The target is the short-chain dehydrogenase/reductase-like protein SDR from Dothideomycetes.

Target sequence: MSPRTIVVFGSGPGIGNHVAAAFASHGFEHVILLARNAERLKSSDAGFVTSASPKAKVTTLRLDLADTASIPGVLEKIEEIAPEIEVVFFNAAVVQFTEGALSVSVETIETDFKVTNLALYSIAQWAVPRLTTLAAKSPTTKPSLLVTNSHLPWDPVPQLLSLSLVKAAQRNMVTSLSRAYGERGVHFGLITVQGIVSPEAKVVNPKNIAEKAWNFFEEGKNLEIVIKEE

Starting minibinder: SEERDDLRFLEMALKGKAAELSEKRDFIDGEGAKNMENSLKAIRALLERNKERLGDKYPEYAKIYEELAREYEELKRQ

All structures and binding outcomes described here come from computation, and none has been measured.

The first candidate, D6Y+S39E, scores far below the starting design and cannot be placed reliably on the target. In the starting design, the binder's Asp6 has no steady contact, while its Ser39, on helix 2, lies against target Phe97 and hydrogen-bonds to that residue's backbone. A longer, charged glutamate may fit poorly so close to the backbone, though Tyr6 could also contribute.

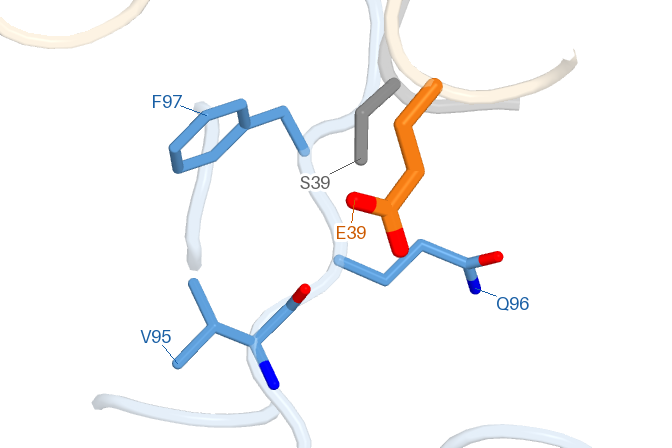
S39E, laid onto the earlier design's pose, near target Val95, Gln96 and Phe97, with the old side chain gray, the new one orange and target residues blue. The close-ups each come from a single predicted structure, whose polar contacts are dashed; only those that persist from model to model count as bonds in the text.

E23D+D29E is expected to be a weaker binder than the starting design, and its position on the target is uncertain. The binder's Glu23, on helix 1, had rested on target Pro13, and its loop residue Asp29 had formed a salt bridge with target Arg36. Both mutations preserve charge, so side-chain reach may matter at one or both sites.

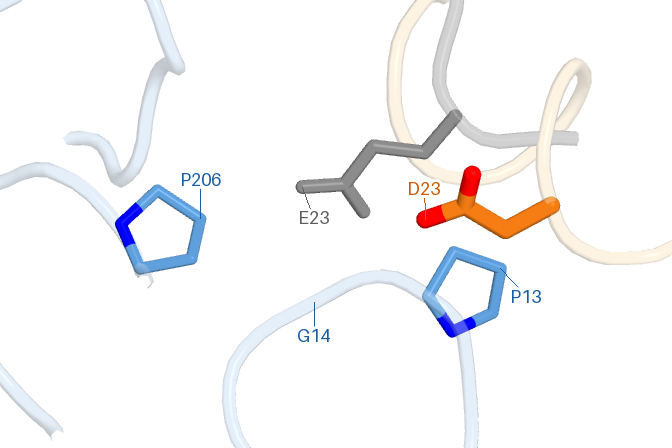
E23D with target Pro13, Gly14 and Pro206.

A13L+S39V scores far below the starting design, with no dependable bound structure. Binder Ala13 and Ser39 both touched target Phe97, from different helices. Leucine may crowd the ring, while valine adds a branch and removes the serine's hydrogen-bonding hydroxyl.

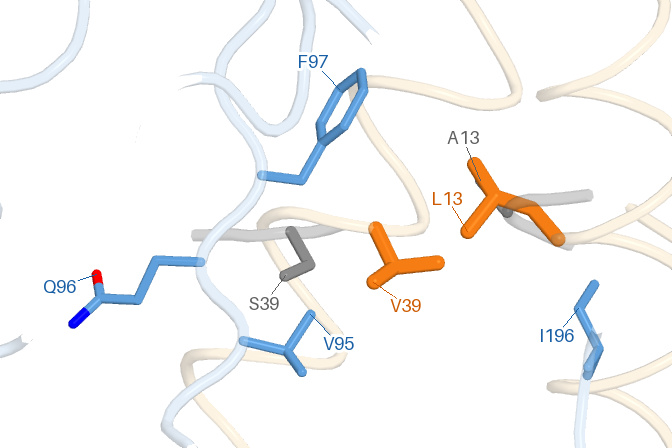
S39V and A13L with target Val95, Gln96, Phe97 and Ile196.

With S39N+L46V, the design is expected to be a much stronger binder, and it becomes the running best. Binder Asn39 keeps the serine's contacts with target Phe97 and adds a hydrogen bond to the backbone of target Val95. An amide can both donate and accept hydrogen bonds, which suits an exposed loop backbone. Binder Val46 settles against target Glu99, which the leucine only grazed.

Elsewhere, binder Arg8 gains a salt bridge with target Asp155, and binder Met12 and Lys15 reach target Leu160 and Ile196, respectively. Binder Lys17 and Asn38 lose their hydrogen bonds to target Val95 and Gln96. The extra backbone bond is a plausible source of the gain, but the two mutations are not separated.

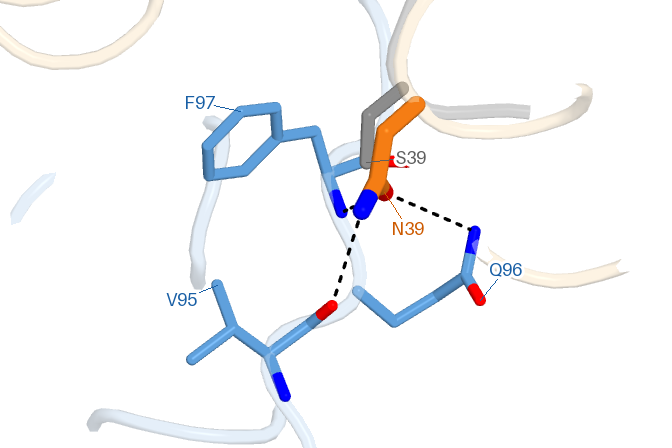
S39N with target Val95, Gln96 and Phe97.

F9I+N35K scores far below the running best and yields no trustworthy placement. On helix 1, binder Phe9 had spanned target Phe97, Val157 and Gln159. On helix 2, binder Asn35 had hydrogen-bonded to target Gln96 and the Val95 backbone. Isoleucine lacks the broad aromatic face and lysine lacks the compact amide, so either could be responsible.

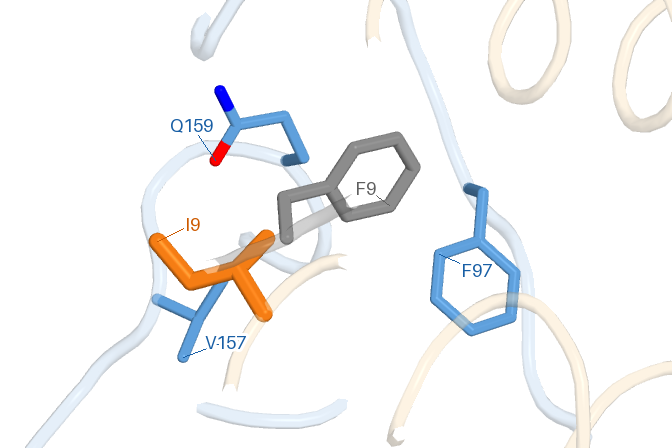
F9I with target Phe97, Val157 and Gln159.

F9V+K15H is expected to bind much more weakly than the running best. Binder Val9 still touches target Phe97 and Gln159 but no longer reaches Val157. Binder His15 only brushes target Ile196, where the lysine had packed. Binder Lys17 and Ile43 also lose target Phe97. Both candidates that replace Phe9 fare badly, suggesting that its ring helps seat the helices around Phe97.

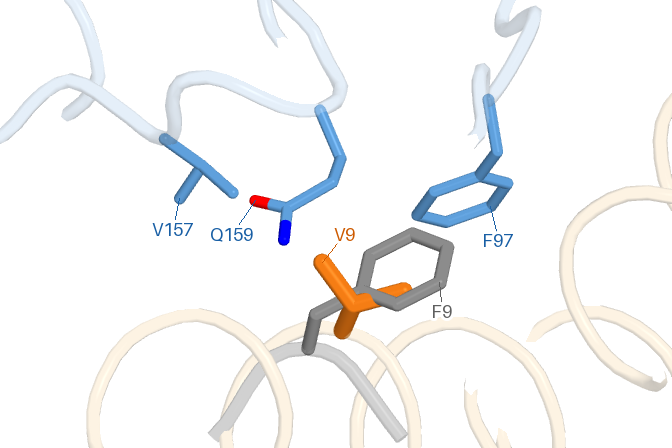
F9V with target Phe97, Val157 and Gln159.

The candidate A19P+E23Y scores below the running best. Binder Ala19 had rested on target Ser198, whereas the proline meets target Gly14 and Val197. Binder Tyr23 finds no steady partner, giving up the glutamate's contacts with target Pro13 and Pro199. Binder Lys15 and Lys17 lose their packing too. Proline lacks a backbone NH and may distort helix 1, and the tyrosine ring may be a poor fit for its site.

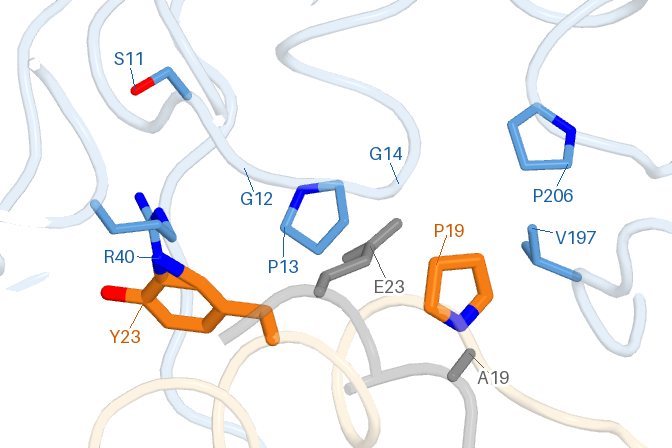
A19P and E23Y, with the old binder laid onto the new pose, near target Pro13, Gly14, Arg40, Val197 and Pro206.

G16A+E23L scores above the running best and replaces it. Binder Gly16 hardly reached target Ile196, but the alanine's methyl group packs against it. Binder Leu23 lies on target Val197 and Pro199, where the glutamate had touched Pro13 and Pro199. Although binder Met12 loses target Leu160, both mutations bring nonpolar groups to a nonpolar surface, which probably helps. Alanine also favors a helix more than glycine does.

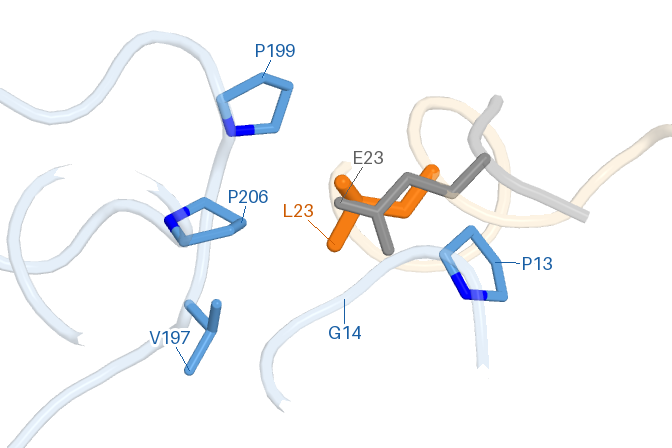
E23L with target Pro13, Gly14, Val197, Pro199 and Pro206.

A16G+N39A is expected to be a far weaker binder than the running best. Binder Gly16 again makes only marginal contact with target Ile196. Binder Ala39 still touches target Phe97 but loses both backbone hydrogen bonds, and binder Ile43 slips off Phe97. New contacts from binder Met12 and Ala42 do not compensate. Since earlier running bests tolerated Gly16, the size of the drop hints that the Asn39 bonds matter.

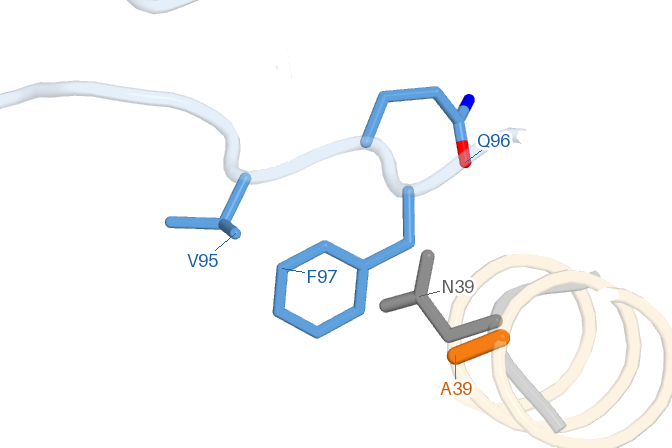
N39A with target Val95, Gln96 and Phe97.

K24T+N39R scores far below the running best, and its bound arrangement is unresolved. Binder Lys24 had lain against target Pro13, which a short threonine may not reach. Arginine can donate hydrogen bonds, but it is probably too long to reproduce those between binder Asn39 and the backbone of target Val95 and Phe97.

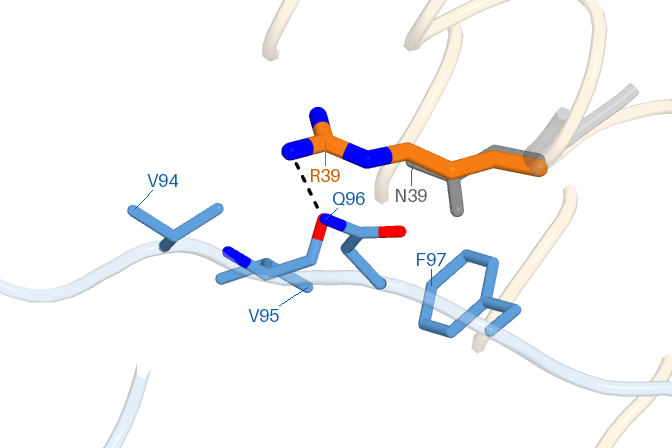
N39R with target Val94, Val95, Gln96 and Phe97.

K15R+G32F scores about level with the running best and is not carried forward. Binder Arg15 packs against target Ile196 as the lysine did, presumably because both have a long aliphatic stem. Binder Gly32 was only just in touch with target Arg36, and the phenylalanine makes no lasting contact. Binder Asp29 trades its salt bridge with target Arg36 for a hydrogen bond to target Asn37.

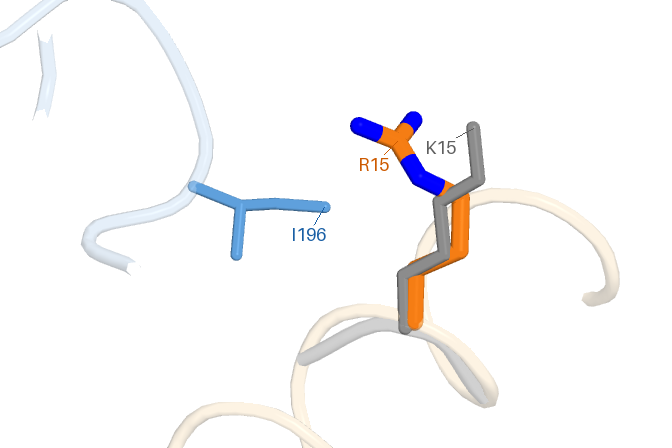
K15R with target Ile196.

S22L+A42V is expected to be a stronger binder and becomes the running best. On helix 1, Ser22 only skimmed target Pro199, while Leu22 covers both Pro199 and Glu200. On helix 2, Val42 keeps the alanine's contacts with target Phe97 and Thr98 and extends to Glu99. Binder Leu23 also gains target Gly14, and binder Phe27 shifts from target Ser44 toward Asn37 and Glu39. Binder Met12 and Lys24 lose target Phe97 and Pro13, respectively. Slightly larger nonpolar side chains seem to fill spare room, though the share of each is unknown.

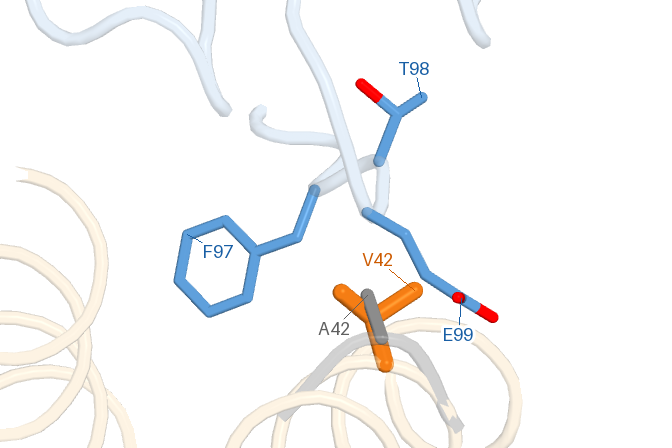
A42V with target Phe97, Thr98 and Glu99.

F27W+V42N scores below the running best. In the binder's loop, Trp27 keeps target Glu39 and Arg40 but exchanges Asn37 for Ser44. Binder Asn42 hydrogen-bonds to the backbone of target Phe97 and Glu99, while losing the valine's packing on Glu99. Binder Asn38 gains a backbone bond to target Phe97 as well. The contacts do not clearly explain the decline, although new hydrogen bonds may fail to repay the cost of stripping water from polar groups.

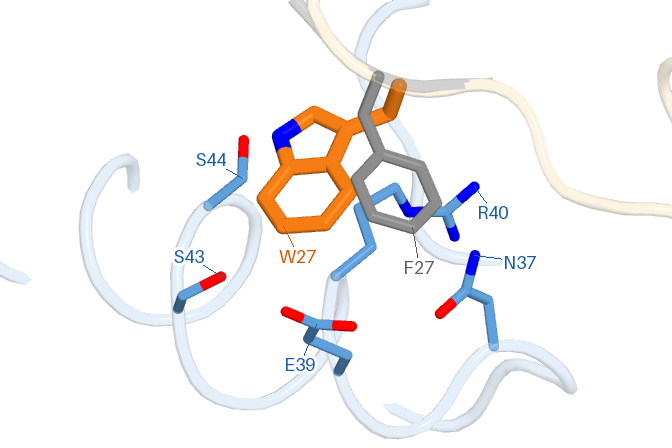
F27W with target Asn37, Glu39, Arg40, Ser43 and Ser44.

For D5A+E52D, predicted binding is essentially unchanged, and the running best stays. Binder Ala5 rests on target Pro158, which the aspartate scarcely touched, and binder position 52 has no steady contact with either side chain. The salt bridge from binder Asp29 to target Arg36 disappears, again with no evident net cost.

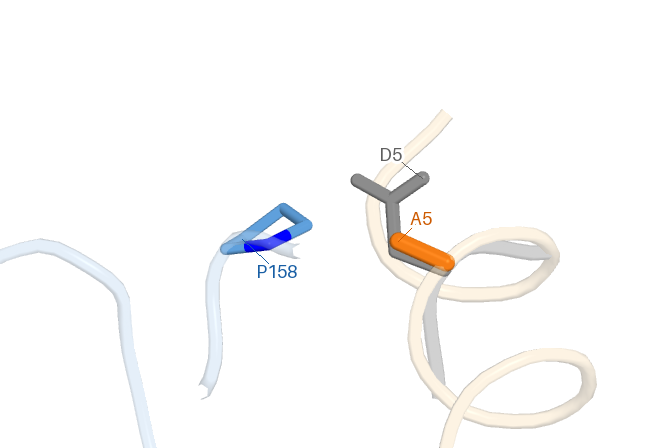
D5A with target Pro158.

A13I+R49N scores far below the running best. Binder Ile13 touches target Phe97 as the alanine did, but its helix 1 neighbors lose their grip: Lys15 and Ala16 on target Ile196, and Lys17 on Phe97. On helix 2, Asn49 cannot maintain the arginine's hydrogen bond to the backbone of target Glu99. Extra bulk at binder position 13 may push helix 1 away, which would also fit the earlier leucine result, but the lost bond could contribute.

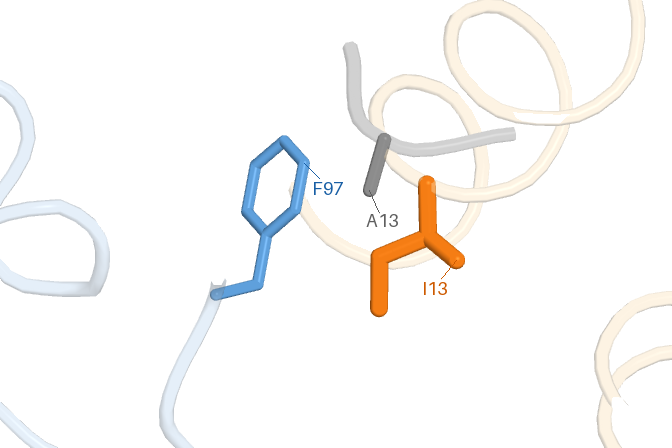
A13I with target Phe97.

The best design overall carries G16A+S22L+E23L+S39N+A42V+L46V. It scores far above the starting design and has a confidently predicted interface.

Final sequence: SEERDDLRFLEMALKAKAAELLLKRDFIDGEGAKNMENNLKVIRAVLERNKERLGDKYPEYAKIYEELAREYEELKRQ

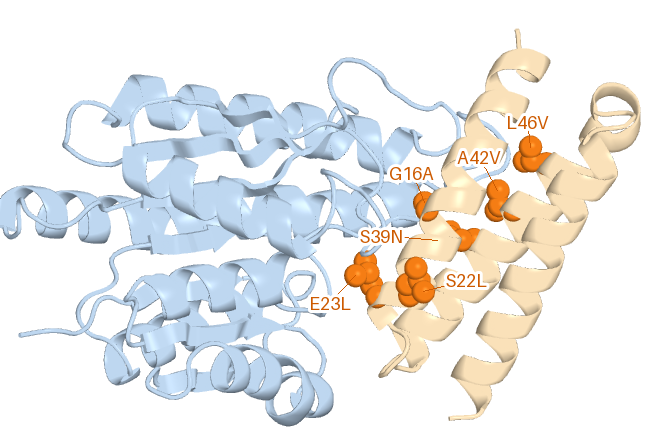
The whole final complex, with the target pale blue, the binder pale orange and side chains that differ from the start as orange spheres.

The predictions favor a binder that surrounds target Phe97 and hydrogen-bonds to the backbone of its loop. On the binder, this means aromatic Phe9 and small Ala13, supported by Lys17 and Ile43, with a compact amide at position 39. Asn35 and Arg49 add backbone bonds to target Val95 and Glu99, and a modest nonpolar side chain such as Val42 covers the stretch from target Phe97 to Glu99.

Along helix 1, the predictions favor nonpolar packing: Ala16 and a long-stemmed lysine or arginine at position 15 against target Ile196, and Leu22 and Leu23 around target Pro199. The binder's loop residue Phe27 rests on target Asn37, Glu39 and Arg40, while the Asp29 salt bridge with target Arg36 appears less essential.

The changes to avoid in the binder are smaller aliphatic residues at position 9, bulk at 13, and long charged or nonpolar residues at 39. Proline at 19, aspartate or tyrosine at 23, tryptophan at 27 and asparagine at 42 also appear in lower-scoring candidates. Every mutation was tried alongside another, so these preferences remain inferences.